Client: What is the starting design, and how does it sit on its target?

Consultant: It is a nanobody against a type II toxin-antitoxin system RelE/ParE family toxin from Oscillospiraceae, possibly just one domain of that protein. All structures and binding effects here are computational predictions, with no experimental measurements behind them.

Client: The target sequence is MKYNVVFEQLAENDLTDIFEYICNKLHEPETAVRIYRSLKKDILSLETMPFRFALLEEKPYKSMGVRCIAIENYTAFYIPDNNTKTVHILRVLYNRRDWQAIL

The starting nanobody is EVQLVESGGGLVQPGGSLRLSCTASGMIFNILIMGWYRQAPGNQRELAATIRKYRPPKYADSVKGRFTISRDKNTVYLQMNSLKPEDTAVYYCHLFVRAPSIPAEQYWGQGTQVTVSS

Predicted structure:
């Protein structure tokens, strides 16, 4: 079963912010492109078996159905919806610190 | 295919000004960031300035207050004022885009020489 993976605007902004940060710190857009592509590729893997990762333990995120996938130094937060066959990518954050204040 | 056409480089005296432009043509779906990088002989390439929608432009500390990046549709500009010999470099236009079938692509201009000397 294949789900439609949809990046919400905040997640798209997060990914672009990551690219921009790497360019500004390292002056290496080739590295920034590689990391951006790797993040999207791994997040797009959620088109299959999107329930394979555990729900977040904290409320209200558990009841909302929020799950996360760890990708190197980043964490993507998402909600799979079986009724619409859609995976909503909510945020992509460096390190999991402060996600409760941001999410 | 996407092509970048750069112009506006040249020789200028210290304190002078130049305006670089870079026009992107071809099938371009979503330009996320446009920017200018520069490379002097014997040095690593460095980011001079970037521009993206809904964010203030970003500049390297070495050019803040002297360079201004701006965008009109698929054309990015770099207004370079109060030029110094240290600004001598090849300047490269850079695009970061999202394409429908590939998560991201980048494109580089061929480079335009900027020379600041007495």
């Amino acid at each position: 079963m294949k789900y439609n993976v949809v990046f919400e605007q905040l997640a798209e902004n997060d990914l672009t912010d990551i690219f921009e940060y790497i360019c500004n710190k390292l002056h290496e857009p080739e590295t920034a492109v590689r990391i951006y592509r790797s993040l999207k590729k791994d997040i797009l893997s959620l088109e299959t078996m999107p329930f394979r990762f555990a729900l977040l333990e904290e409320k209200p995120y558990k009841s909302m159905g929020v799950r996360c996938i760890a990708i190197e130094n980043y964490t993507a937060f998402y909600i799979p919806d079986n009724n619409t066959k859609t995976v909503h990518i909510l945020r992509v954050l460096y390190n999991r610190r402060d996600w409760q204040a941001i999410l | 295919e996407v092509q970048l056409v750069e112009s506006g480089g040249g020789l200028v005296q210290p304190g002078g000004s130049l305006r670089l432009s870079c026009t992107a043509s071809g099938m371009i779906f979503n330009i996320l960031i446009m920017g200018w990088y520069r490379q002097a002989p014997g040095n690593q390439r460095e980011l001079a300035a970037t521009i993206r929608k809904y964010r203030p432009p970003k500049y390297a500390d070495s050019v803040k207050g002297r360079f201004t990046i701006s965008r009109d549709k698929n054309t990015v500009y770099l207004q370079m004022n109060s030029l110094k010999p240290e600004d001598t470099a090849v300047y490269y236009c850079h695009l970061f885009v999202r394409a429908p079938s590939i998560p991201a692509e980048q494109y580089w201009g061929q480079g335009t020489q900027v020379t600041v000397s007495s």

Consultant: Residues are numbered sequentially along each chain, without an antibody numbering scheme. The nanobody lies against a mostly helical face of the toxin. From CDR2, R52 and R55 reach the target's acidic D17, and R52 also reaches E20. I33 in CDR1 rests on target T16, F19 and E20, while CDR3 covers F19, V33, Y36, R37 and K40. The framework takes part too, with binder Y37, R45, E46, L47 and W108 meeting the target between C23 and E30.

Client: What does R55→Y in CDR2 do?

Consultant: Computed binding goes down sharply. Binder R55 forms a salt bridge with target D17, whereas the tyrosine design has no reliable pose. Tyrosine can donate a hydrogen bond but carries no positive charge, so the lost charge pairing is a likely cause.

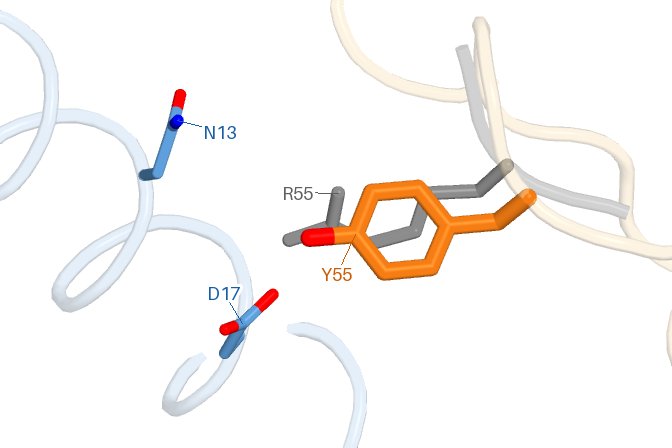
R55→Y near target N13 and D17, with the old side chain in gray, the new one in orange and target residues in blue. Dashes in these pictures mark polar contacts in a single prediction; only those that persist from model to model count as bonds in the text.

Client: And H94→V, at the base of CDR3?

Consultant: That change is computed to be strongly unfavorable. The histidine lies against target P29, and with valine the complex cannot be placed with confidence. A short, branched side chain may fail to fill the space the ring occupies.

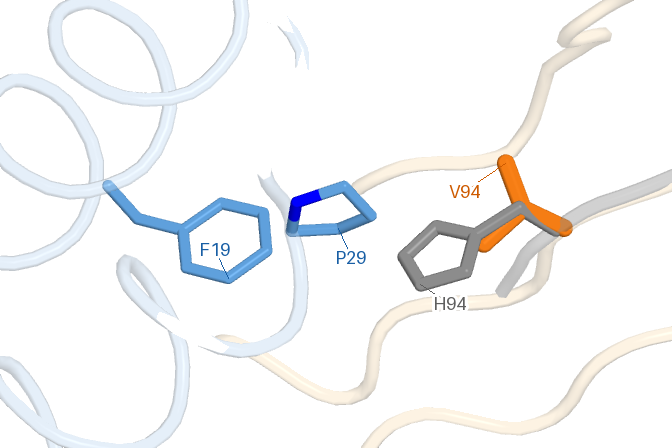
H94→V laid onto the earlier design's pose, with target F19 and P29.

Client: How does F96→Y in CDR3 fare?

Consultant: Computed binding goes down a long way. Binder F96 nestles against target F19, V33 and Y36, a largely nonpolar patch. Tyrosine adds only a hydroxyl, yet no dependable pose emerges. The site may lack either room or a hydrogen-bonding partner for that group.

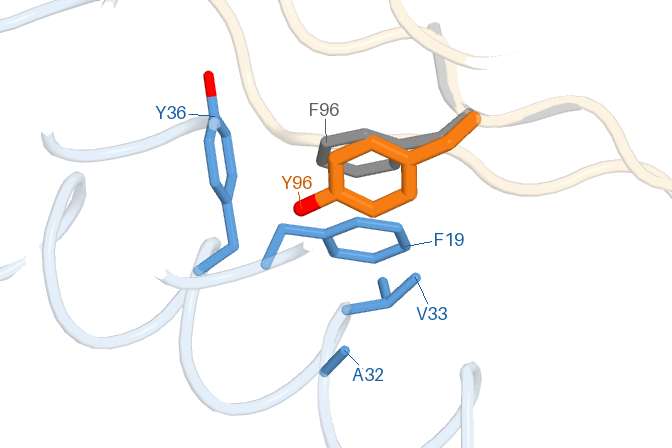
F96→Y overlaid on the earlier design's pose, beside target F19, A32, V33 and Y36.

Client: What about T50→M in CDR2?

Consultant: It is computed to be highly unfavorable. The threonine only grazes target E20 and N24, and the methionine design has no trustworthy pose. Such light contact explains little, though a longer, nonpolar side chain might crowd these polar neighbors.

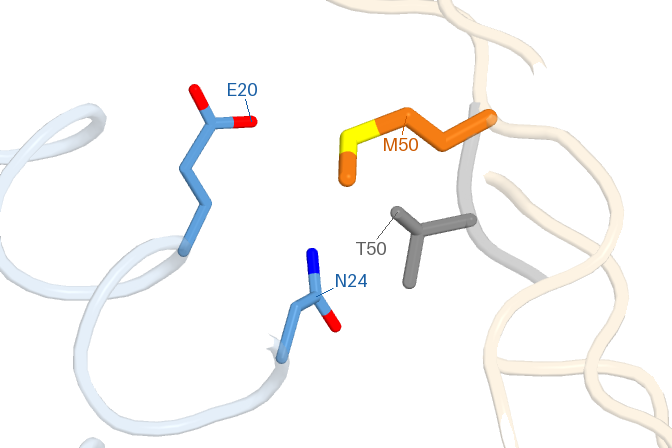
T50→M with target E20 and N24.

Client: What happens with A104→W in CDR3?

Consultant: Computed binding goes down steeply. Binder A104 sits against target Y36 while its backbone hydrogen-bonds to R37. With tryptophan, the placement becomes uncertain. Where the backbone comes this close to the target, a bulky ring system probably has nowhere to go.

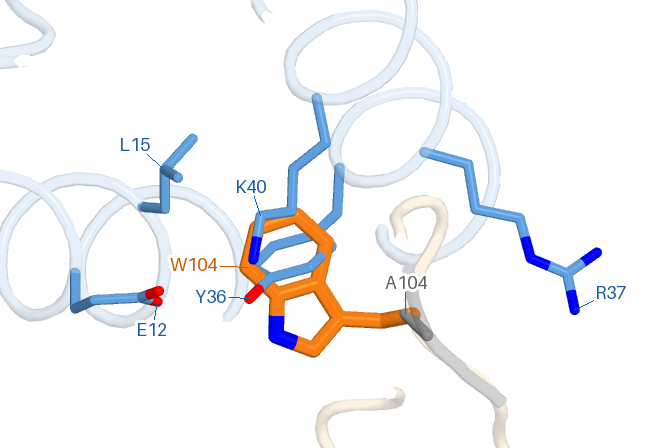
A104→W laid onto the earlier design's pose, among target E12, L15, Y36, R37 and K40.

Client: And R52→Y in CDR2?

Consultant: This is computed to be very unfavorable. The arginine lies along target T16 and forms salt bridges with D17 and E20. The tyrosine design yields no credible pose, plausibly because a neutral ring leaves those acids without their positive partner.

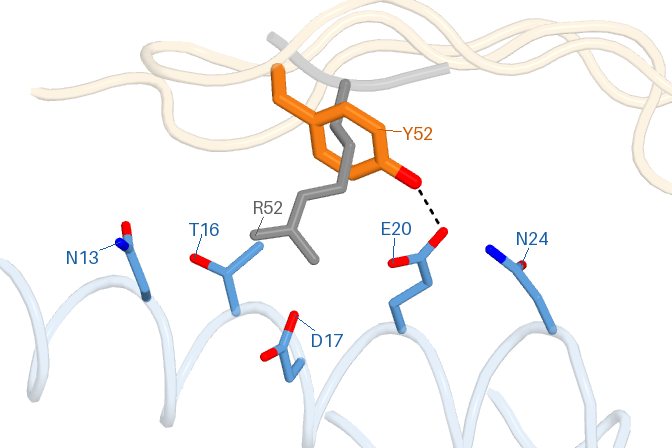
R52→Y with target N13, T16, D17, E20 and N24.

Client: What does A99→G in CDR3 do?

Consultant: Computed binding goes up, and this design replaces the start as the current lead. Neither alanine nor glycine touches the target steadily here, so the differences appear elsewhere. Binder Y37 leaves target H27 and P29 to rest on C23 and hydrogen-bond to N24. Binder Q44 meets H27, while R45 loses its salt bridge to target E30. Glycine's backbone freedom may let the nanobody settle differently, but that link is an inference.

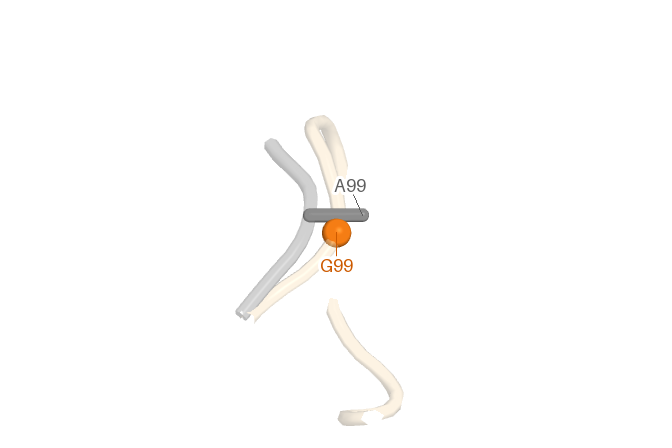
A99→G, with no target residue close enough to be drawn.

Client: With G99 carried forward, how does E105→Y in CDR3 compare?

Consultant: Computed binding goes down heavily. The glutamate just brushes target R37, and tyrosine leaves the pose unresolved. Opposite charges attract even without tight contact, so the acid may contribute more than its light touch suggests.

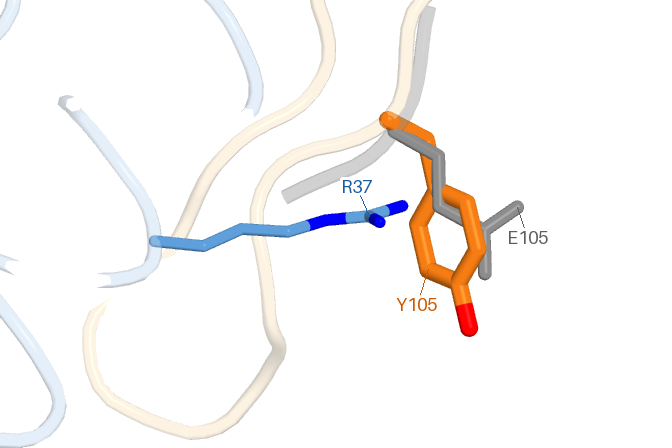
E105→Y overlaid on the earlier design's pose, next to target R37.

Client: What about R52→F?

Consultant: It is computed to be strongly unfavorable. In the current lead, R52 hydrogen-bonds to the backbone of target N13, lies against T16 and E20, and pairs with the charges on D17 and E20. Phenylalanine offers neither charge nor side-chain hydrogen bonds and, like tyrosine, gives no reliable pose.

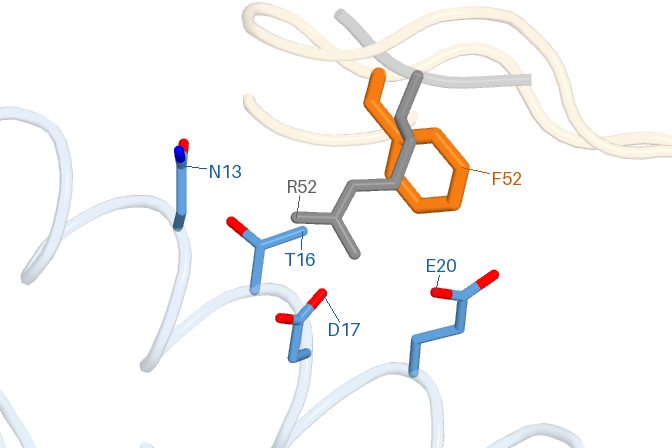
R52→F with target N13, T16, D17 and E20.

Client: And F96→V?

Consultant: Computed binding goes down sharply. In the current lead, the phenylalanine presses against target F19 and Y36, but the valine design cannot be positioned reliably. Valine is nonpolar too, so reach and shape seem to matter here as well.

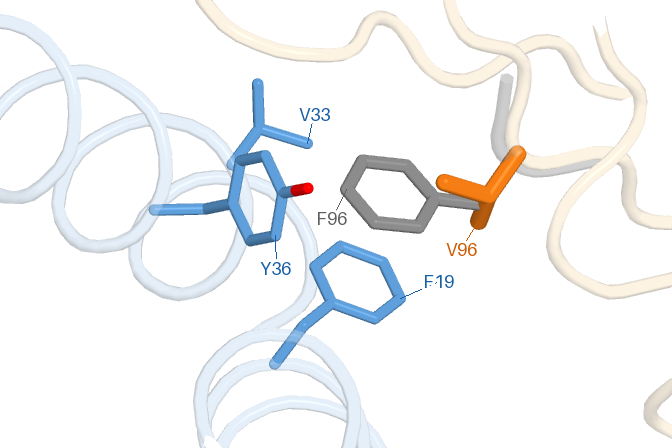
F96→V laid onto the earlier design's pose, with target F19, V33 and Y36.

Client: How does I102→L in CDR3 fare?

Consultant: Computed binding stays about level, and the current lead keeps its isoleucine. Neither side chain makes a lasting contact with the target, which fits a swap between similar nonpolar residues having little effect.

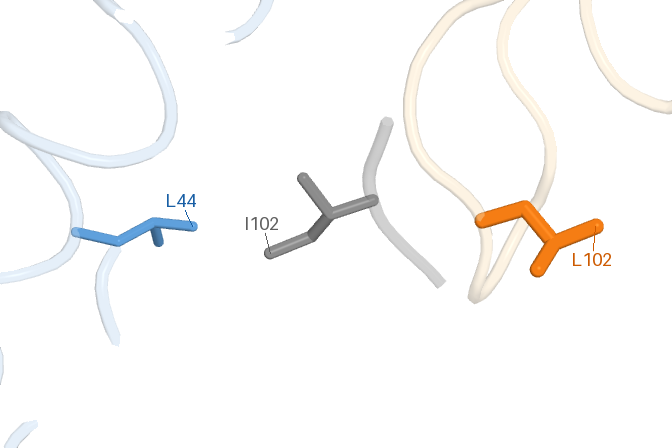
I102→L near target L44.

Client: What happens with R52→K?

Consultant: Computed binding goes down, though less than with the aromatic replacements. Lysine keeps the salt bridges to target D17 and E20 and the packing against T16 and E20. It hydrogen-bonds to T16 in place of the N13 backbone. Positive charge appears to supply much of what this site needs, while arginine's broad, flat tip probably fits the surrounding acceptors better.

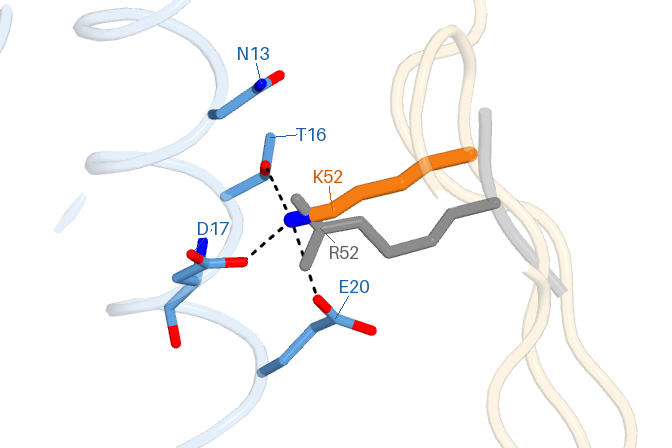
R52→K with target N13, T16, D17 and E20.

Client: And R98→Y in CDR3?

Consultant: Computed binding is essentially unchanged, so R98 stays in the current lead. The arginine forms a salt bridge with target E12 but also sits near the positive K40. Tyrosine has neither interaction and only skims Y36, while binder Y37 loses contact with target C23. Removing an attraction and a repulsion together may roughly cancel out.

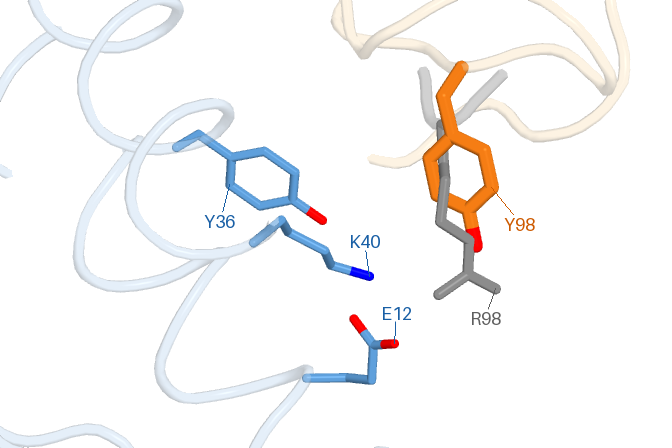
R98→Y with target E12, Y36 and K40.

Client: What does F96→G do?

Consultant: That is computed to be highly unfavorable. It removes the ring that meets target F19 and Y36, and no dependable pose remains. Glycine would presumably leave a hollow at this nonpolar patch, and it may loosen the binder's backbone too.

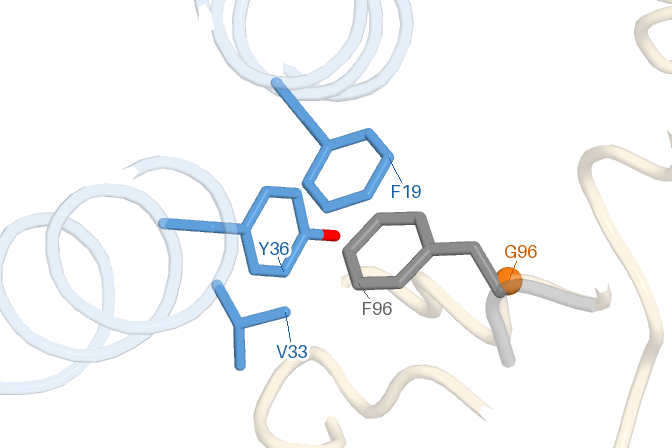
F96→G overlaid on the earlier design's pose, beside target F19, V33 and Y36.

Client: What about F96→I?

Consultant: Computed binding goes down by a wide margin. The phenylalanine's contacts with target F19 and Y36 give way to an uncertain placement. Taken with tyrosine, valine and glycine, this suggests the site prefers a flat, wholly nonpolar ring of just this size.

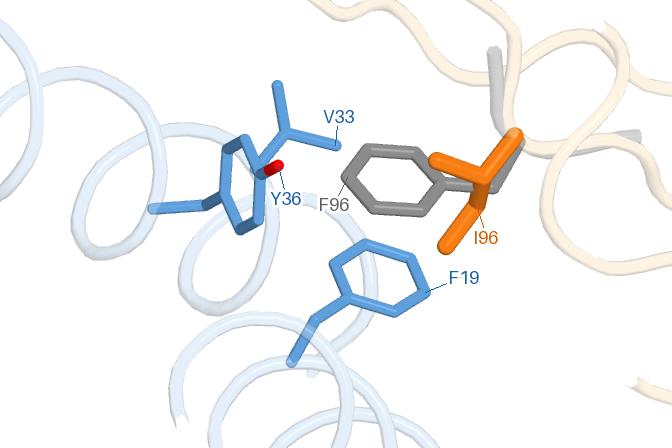
F96→I laid onto the earlier design's pose, with target F19, V33 and Y36.

Client: How does I102→T compare?

Consultant: The change is computed to be favorable, and it joins G99 in the current lead. Isoleucine has no steady partner, whereas threonine lightly touches target R37, and neighboring binder P103 gains contact with K40. A smaller, polar residue may suit the edge of this positive patch better than isoleucine or leucine, though these modest contacts do not settle the reason.

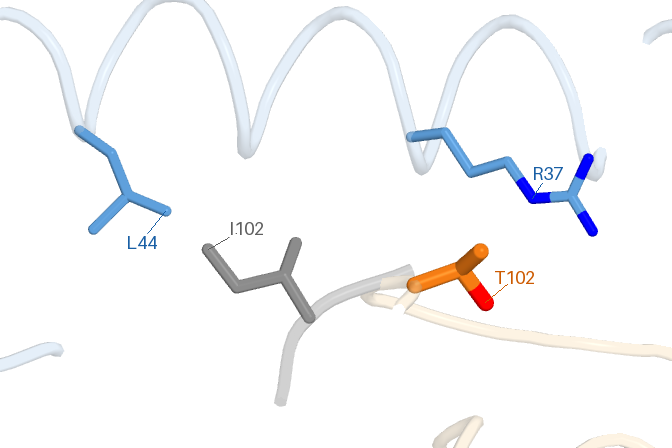
I102→T with target R37 and L44.

Client: And R98→G?

Consultant: Computed binding goes up, so the current lead now carries G98, G99 and T102. The salt bridge to target E12 disappears along with the like-charge approach to K40, and glycine itself hardly meets Y36. Next door, however, the G99 backbone gains hydrogen bonds to target Y36 and K40, and binder L32 comes to rest on Y36. Binder P103 lets go of R37 and K40, and binder Y37 of C23. Since tyrosine also removes the charge without a computed gain, glycine's small size or flexibility is the likelier explanation.

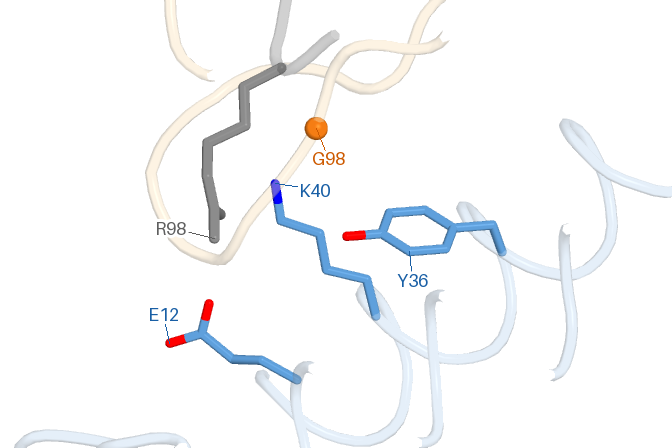
R98→G with target E12, Y36 and K40.

Client: What happens with G98→L?

Consultant: Computed binding goes down sharply. Leucine, like glycine, makes only glancing contact with target Y36. Yet the G99 backbone loses its hydrogen bonds to Y36 and K40, and binder P100 comes away from target F7. Position 98 seems to act through the loop's shape, with glycine allowing a close approach that larger residues hinder.

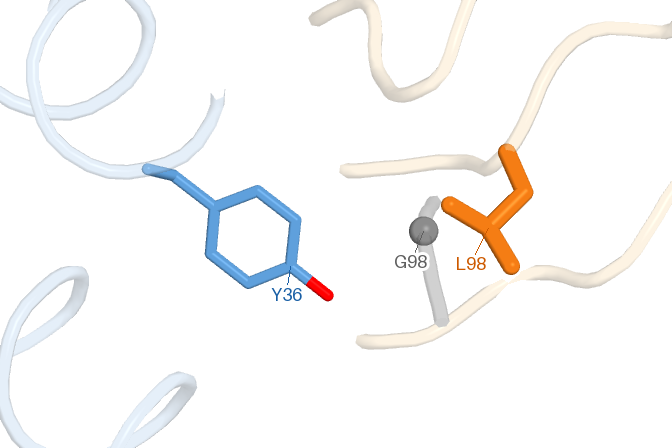
G98→L next to target Y36.

Client: Which design comes out best overall?

Consultant: The one combining A99→G, I102→T and R98→G, all in CDR3. Its computed binding is far above that of the start, and its interface is predicted with confidence.

Its sequence is EVQLVESGGGLVQPGGSLRLSCTASGMIFNILIMGWYRQAPGNQRELAATIRKYRPPKYADSVKGRFTISRDKNTVYLQMNSLKPEDTAVYYCHLFVGGPSTPAEQYWGQGTQVTVSS

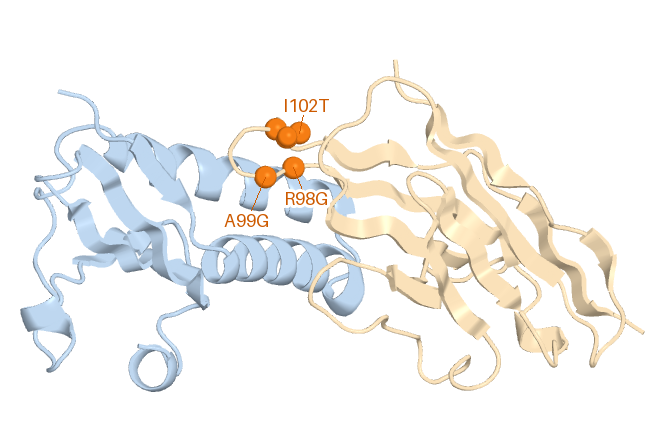
The whole final complex, with the target in pale blue, the binder in pale orange and side chains that differ from the start as orange spheres.

Client: So what does this target want from a binder?

Consultant: The predictions favor positive charge facing target D17 and E20. Binder R52, preferably arginine rather than lysine, and R55 provide it, joined by K58 in the final model. They favor phenylalanine at binder 96, against target F19, V33 and Y36, with H94 alongside, now touching F19.

Around target Y36, R37 and K40, the predictions favor a CDR3 that can bind through its backbone. That means glycine at 98 and 99, threonine at 102 and a small alanine at 104. They also favor keeping binder T50 and E105, which in the final model hydrogen-bond to target E20 and form a salt bridge with R37, respectively. Binder L32, I33, Y54, P100 and Q106, along with framework Y37, Q44, L47 and W108, complete the interface, though no change probes them directly.

The predictions argue against aromatic replacements at binder 52, 55 and 105, valine at 94, added bulk at 50, 98 and 104, and trading F96 even for a close relative.